Nanobody mutants against a Deinococcus DUF2470 domain-containing protein

The target is a DUF2470 domain-containing protein from an unclassified Deinococcus.

Target sequence: MTTLPHLSAEEAAAIIDHVNEDHPAELLLLARAFTPAPTPDAAAVTALYPDGLDLQVTHAAGQDTYRVPFTTTDVPPKGRLRATVAAARAQLNEQP

Starting nanobody, numbered sequentially like the target: QVQLQESGGGLVQAGGSLRLSCAASGSISNAYIAGWYRQAPGKQRELVAAIFINGNTLYANSVKGRFTISRDNAANTVYLQMNSLKPEDTAVYYCNVGKQVGGYNYEHYWGQGTQVTVSS

The two are predicted to dock like this:
Amino acid sequence: MTTLPHLSAEEAAAIIDHVNEDHPAELLLLARAFTPAPTPDAAAVTALYPDGLDLQVTHAAGQDTYRVPFTTTDVPPKGRLRATVAAARAQLNEQP
Amino acid sequence: QVQLQESGGGLVQAGGSLRLSCAASGSISNAYIAGWYRQAPGKQRELVAAIFINGNTLYANSVKGRFTISRDNAANTVYLQMNSLKPEDTAVYYCNVGKQVGGYNYEHYWGQGTQVTVSS
């Protein structure tokens, strides 16, 4: 059961569905920066936690699920995700 | 199963430095993530730093420029160098390692924690 202190399970599921539908490019950035998946093709959130999320990554060898931590817990969950995506962008921009 | 033991915590004056170590009882070379979290009394546990198997790092904004995470896979150890410590860094620091234990199965292991106290 994946619940947040201030969200019901229904509210968490709605956030997950919305993010997966509206932000697939950003989730792919998380997969590239913060998972070992080789050349990821797609990524989706499958669970939310107070301090991170589970990211299911599709790649050439199949699908794997990885825990990605949030960089902050001082904001509501959508902000936590946004901050973590920003960190992923910064990492990918620093790669040679 | 991997057991994690933190060390290096203690009492230090503001502006000082500490180096935390997290010794693993087994190989962490296949750990896709290793990291440090902290929890102060009455607060939610938060990420401090993480290092990924691809070499990427992730830091809480409050510690960027002051803390450095590293890992030594040959020694099965994760380190956190903490410089320019502030009283708000006071917390119990926990090591965490996420590694594959089977096909598509990943498990996260936690240490018992080490206390860091920064006095003004």

All structures and binding effects here are evaluated computationally, and none is measured.

The predicted affinity class for L58M is improved. Leu58, in the binder's CDR2, rests against the target's Phe34, Pro69 and Thr71, and methionine keeps the same partners. Its longer, more flexible side chain may fit this largely nonpolar patch more closely. This mutant becomes the current lead.

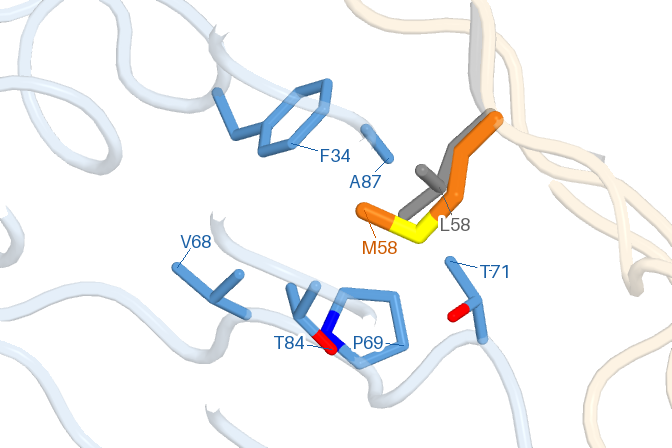
L58M near target Phe34, Pro69 and Thr71, with the old side chain gray, the new one orange and target residues blue. Throughout, dashed lines are the polar contacts of just the one model drawn; the text counts only contacts that most of the models share.

The paired F52Y and Y104I substitutions sharply reduce predicted affinity for the target. In the current lead, CDR2's Phe52 lies against target Phe34, and CDR3's Tyr104 against target Gln63. The mutant has no reliable modelled pose, so the added hydroxyl at 52 and the lost ring at 104 are both suspects. Neither mutation is kept.

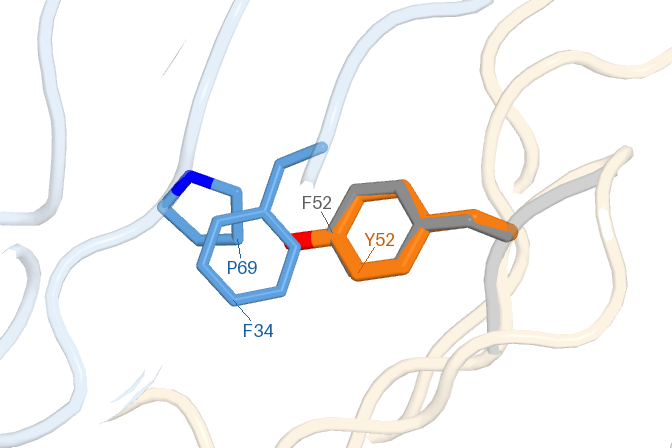
F52Y laid onto the current lead's pose, near target Phe34 and Pro69.

Owing to I33Y, F52K, N56I and Y106V, the modelled complex weakens greatly. The binder's Ile33, Phe52 and Tyr106 normally meet target Pro69, Phe34 and Tyr66, respectively, while its Asn56 hydrogen-bonds to the backbone of target Ala33. The mutant cannot be placed with confidence. A charge beside Phe34 and the loss of the asparagine amide are plausible costs, but cannot be separated from the other changes.

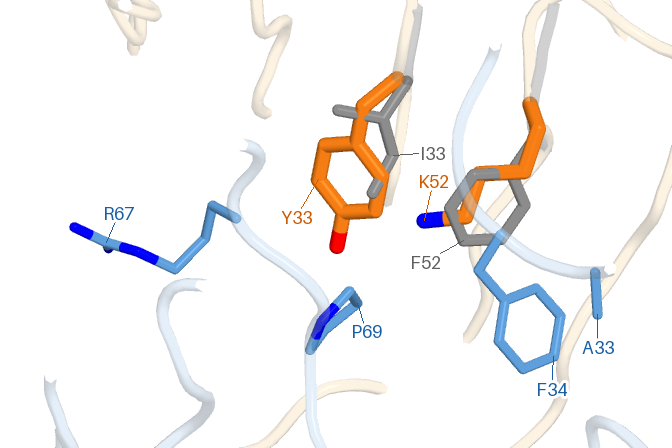
F52K and I33Y laid onto the current lead's pose, near target Phe34 and Pro69.

In summary, I53K is a large predicted setback. Ile53 in CDR2 only grazes target Pro36, yet lysine here leaves no dependable pose. So light a contact does not explain the loss. Isoleucine may help shape the loop, or a charge may be unwelcome here.

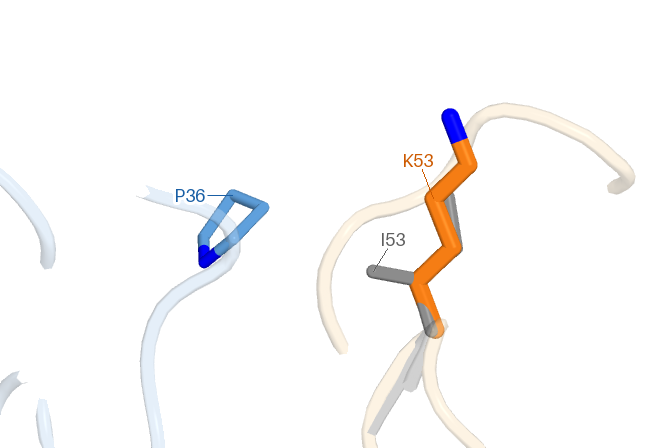
I53K laid onto the current lead's pose, near target Pro36.

For T57D with K99L, the predicted affinity class is improved. CDR2's Thr57 uses its backbone to hydrogen-bond with Gln91 on a target helix. Aspartate keeps that bond and adds a second, as suits a carboxylate beside an amide. Position 99 in CDR3 has no lasting target contact with either side chain. Elsewhere, binder Gln44 and Tyr104 pick up target Leu4 and Asp64. The gain cannot be assigned to one mutation, and both enter the current lead.

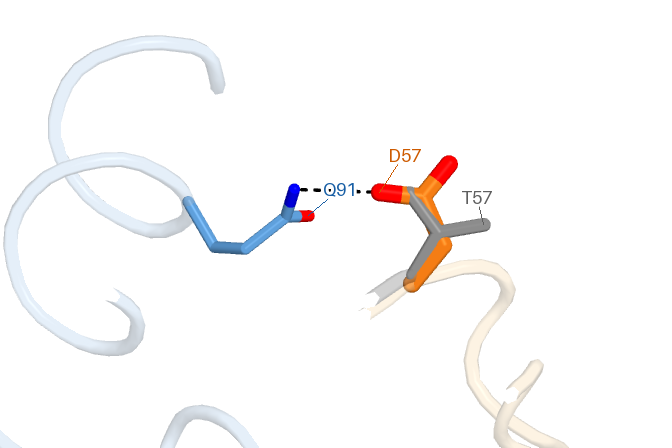
T57D beside target Gln91.

Together, the Y32L, F52L, N54F and M58L substitutions greatly reduce predicted affinity. CDR1's Tyr32 sits against target Pro36 and Tyr66 and hydrogen-bonds to the backbone of target Arg67, while CDR2's Asn54 bonds to the backbone of target Ala33. The new side chains can make neither bond. The mutant also alters two partners of target Phe34, binder residues 52 and 58, and yields no trustworthy pose.

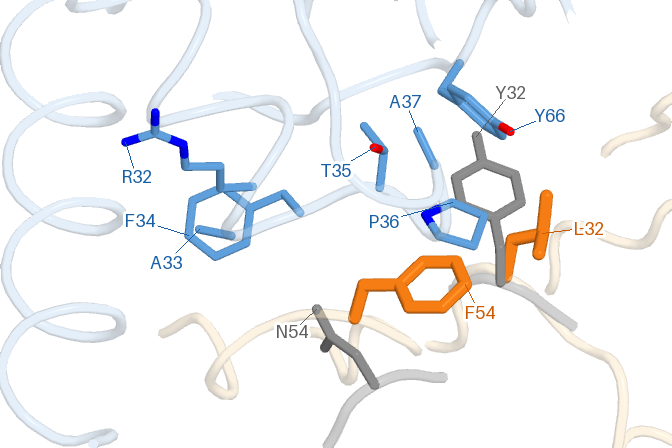
N54F and Y32L laid onto the current lead's pose, near target Ala33, Pro36 and Tyr66.

With Y32I and Y106L, the modelled complex weakens markedly. Binder Ile32 still reaches target Pro36 and Tyr66 but loses the bond to Arg67. Binder Tyr106 lies against target Thr65 and Tyr66, whereas leucine only skims that strand. New contacts from binder Ile53 and Asn61 do not compensate, which suggests that one or both tyrosines supply more than hydrophobic bulk.

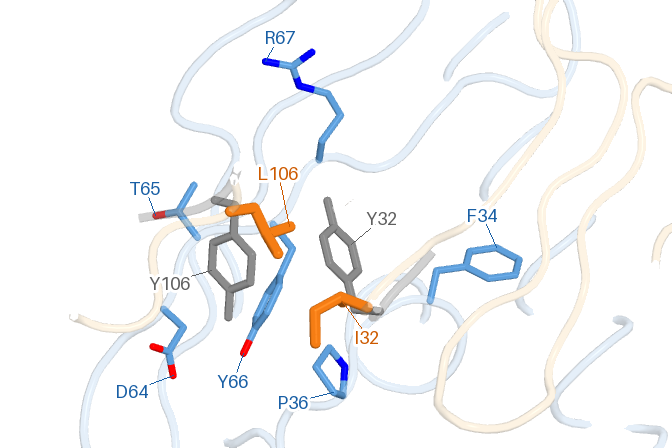
Y32I and Y106L near target Pro36, Thr65, Tyr66 and Arg67.

Taken together, Y32R, F52Y, I53V and N54Y amount to a major predicted setback. They replace the CDR1 tyrosine and three consecutive CDR2 residues, which between them address target Ala33, Phe34, Pro36, Tyr66 and Arg67. No convincing pose emerges. Arginine can donate hydrogen bonds, but its charge may sit poorly near target Arg67, although this mutant cannot show that on its own.

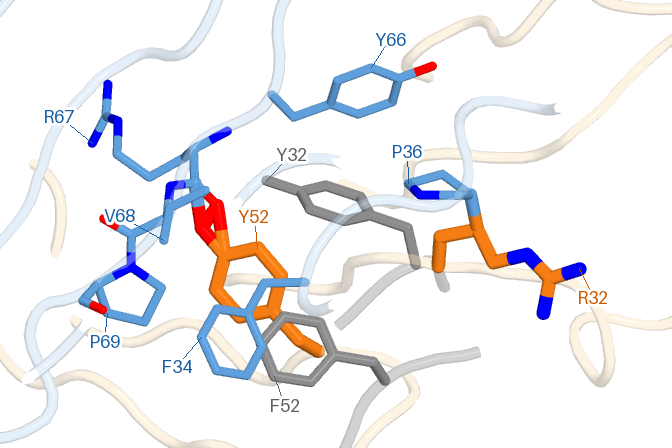
Y32R and F52Y near target Phe34, Pro36, Tyr66 and Arg67.

The predicted affinity class for F52I is severely compromised. Binder Ile52 still meets target Phe34 and also touches Thr35, but the surrounding interface shifts. Framework residues Tyr37 and Glu46 gain contacts, while Gln44 leaves target Leu4 and Asp57 loses both bonds to target Gln91. This single mutation suggests that a flat ring against Phe34 seats CDR2 in a way that a branched aliphatic side chain cannot.

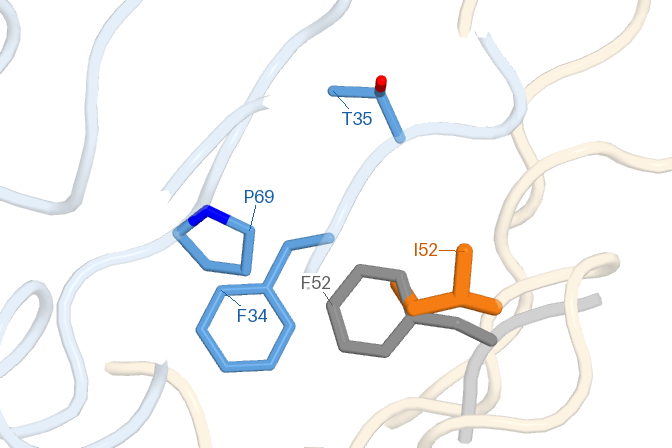
F52I near target Phe34, Thr35 and Pro69.

The Y32L substitution strongly reduces predicted affinity for the target. Leucine has neither the ring that binder Tyr32 lays against target Pro36 and Tyr66 nor a hydroxyl to offer the Arg67 backbone, and the mutant has no reliable pose. With nothing else changed, the loss belongs to position 32, though the shares of ring and hydroxyl remain unresolved.

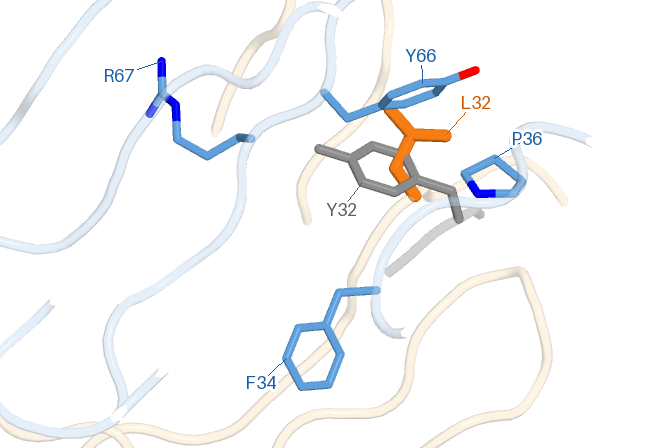
Y32L near target Pro36, Tyr66 and Arg67.

Owing to Y32V, F52Y, N56T and Y106L, the modelled complex becomes much weaker. In the current lead, binder Asn56 bonds to target Ala33 and Gln95 and leans on Gln91, a span that threonine may be too short to cover. The mutant also gives up both tyrosines facing target Tyr66 and adds a hydroxyl at 52. Its pose is too uncertain to reveal new contacts.

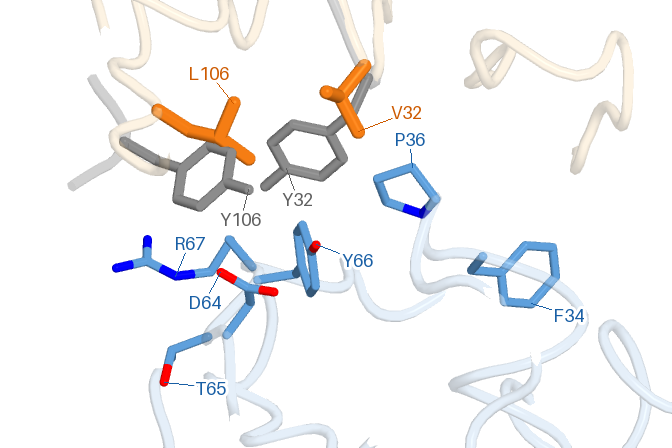
Y106L and Y32V laid onto the current lead's pose, near target Pro36, Thr65 and Tyr66.

Overall, A31I, A34M, D57T and H108D make a predicted improvement. Binder positions 31 and 34 in CDR1 make no steady contact with the target before or after. Restoring Thr57 leaves just the backbone bond to target Gln91, so aspartate's extra bond appears dispensable here. In CDR3, Asp108 gives up histidine's contact with target Arg67.

The CDR3 contacts also rearrange. Gln100 meets target Tyr66 and Gly103 forms a backbone-to-backbone hydrogen bond with target Thr65, while Tyr104 leaves Asp64 and Tyr106 trades Tyr66 for Arg67. Framework Leu47 loses target Pro69. Better pairing with the target strand may explain the gain, but no single mutation can be credited. All four pass into the current lead.

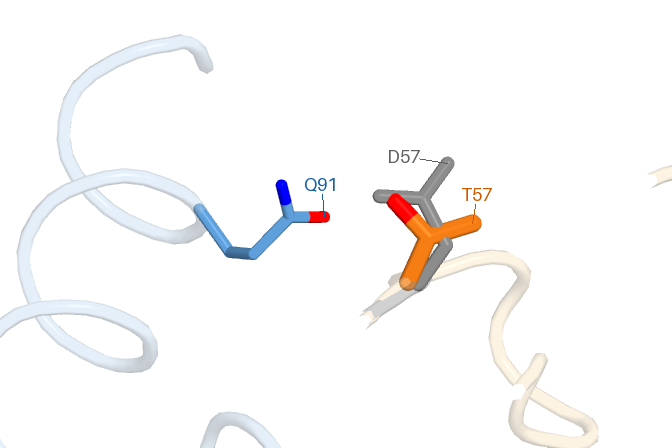
D57T beside target Gln91.

For I31A, I53F, M58L and L99S, the predicted affinity class is heavily compromised. Binder Phe53 engages target Thr35 and Pro36 more fully than isoleucine does, Leu58 keeps methionine's partners, and positions 31 and 99 still lack stable contacts. Binder Leu47 and Asn56 even regain target Pro69 and Gln95. The contacts do not account for the loss, although undoing the favorable L58M may contribute.

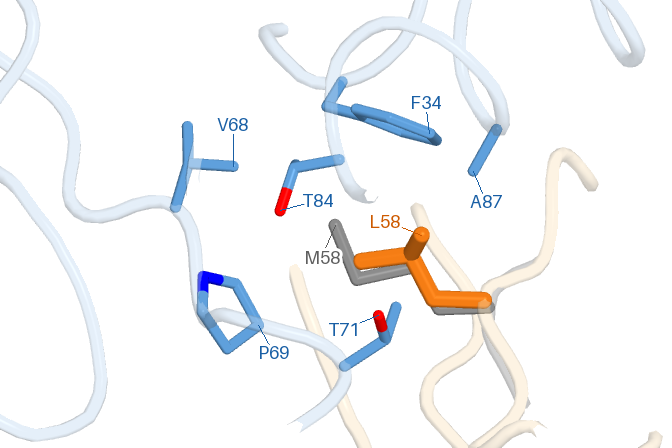
M58L near target Phe34, Pro69 and Thr71.

The I31A, Y32I, G103P and Y106F substitutions reduce predicted affinity for the target. Binder Ile32 merely brushes target Pro36 and Tyr66 and makes no bond to Arg67. In CDR3, Pro103 preserves the backbone bond to target Thr65, presumably through its carbonyl, and Phe106 stays against Arg67. Position 31 remains out of steady contact, while binder Phe52 and Ile53 gain contact with target Pro69 and Pro36. Losing Tyr32 is the likeliest cause, given the result for Y32L alone.

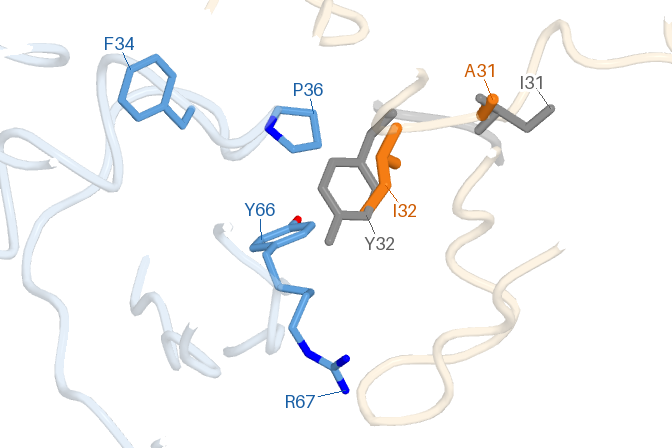
Y32I and I31A near target Pro36, Tyr66 and Arg67.

With F52Y and T57I, the modelled complex weakens substantially. Binder Tyr52 stays against target Phe34, bonds to its backbone and reaches Thr35. However, Ile57 loses the backbone bond to target Gln91, and binder Asn54 loses its bond to target Ala33. New contacts from framework Leu47 and Asn61 do not make up for this. Either mutation could be nudging CDR2 out of position.

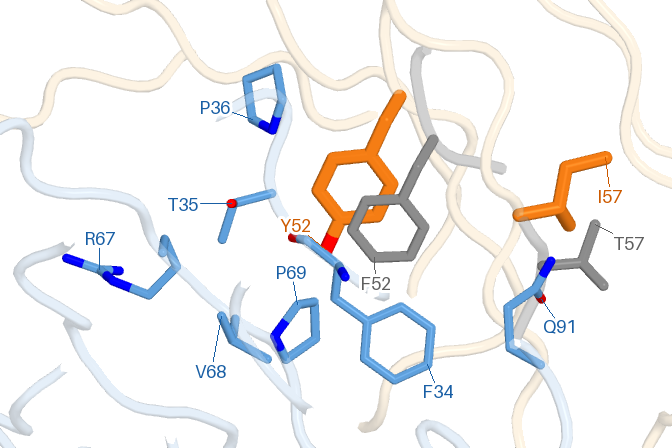
F52Y and T57I near target Phe34, Thr35 and Gln91.

In summary, Y59S with Y106R is a large predicted setback. Serine removes the faint contact between CDR2's Tyr59 and target Thr71. Binder Arg106 abandons target Arg67 and instead bonds to the backbones of target Arg32, Thr35, Pro36 and Ala37, in a different pose. Repulsion between the two arginines may disfavor the original arrangement, though Y59S could also contribute.

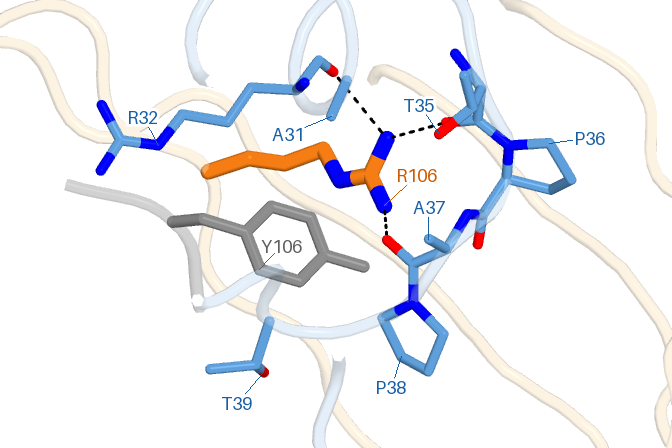
Y106R near target Arg32, Thr35, Pro36 and Ala37, with the old binder laid onto the new pose.

The best design is the current lead, which carries A31I, A34M, L58M, K99L and H108D. Its predicted binding is far better than the starting nanobody's, and its interface is modelled with confidence.

Final sequence: QVQLQESGGGLVQAGGSLRLSCAASGSISNIYIMGWYRQAPGKQRELVAAIFINGNTMYANSVKGRFTISRDNAANTVYLQMNSLKPEDTAVYYCNVGLQVGGYNYEDYWGQGTQVTVSS

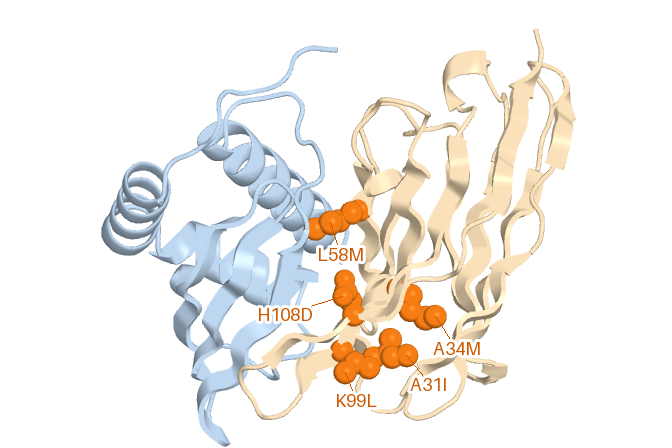
The final complex, with the target pale blue, the binder pale orange and side chains that differ from the start as orange spheres.

Against this target, the predictions favor a binder that covers the nonpolar surface of Phe34, Pro36, Tyr66 and Pro69 while hydrogen-bonding to nearby backbone. Single mutations support tyrosine at binder position 32, phenylalanine at 52, isoleucine over lysine at 53, and methionine over leucine at 58. Binder Ile33 adds packing against target Pro69.

The favored design also keeps Asn54 and Asn56 bonded to target Ala33, and threonine at 57, where aspartate is also accommodated, bonded to target Gln91. Its CDR3 follows the target strand, with Gln100 at Asp64 and Tyr66, Gly103 at Thr65, and an aromatic ring at 106 against Arg67. These preferences are less certain because none is tested alone.

The predictions argue against aliphatic replacements at binder positions 32 and 52, lysine at 53 and, more tentatively, tyrosine at 52 or arginine at 106. They do not favor extra contacts that come at the cost of the existing CDR1 and CDR2 hydrogen bonds.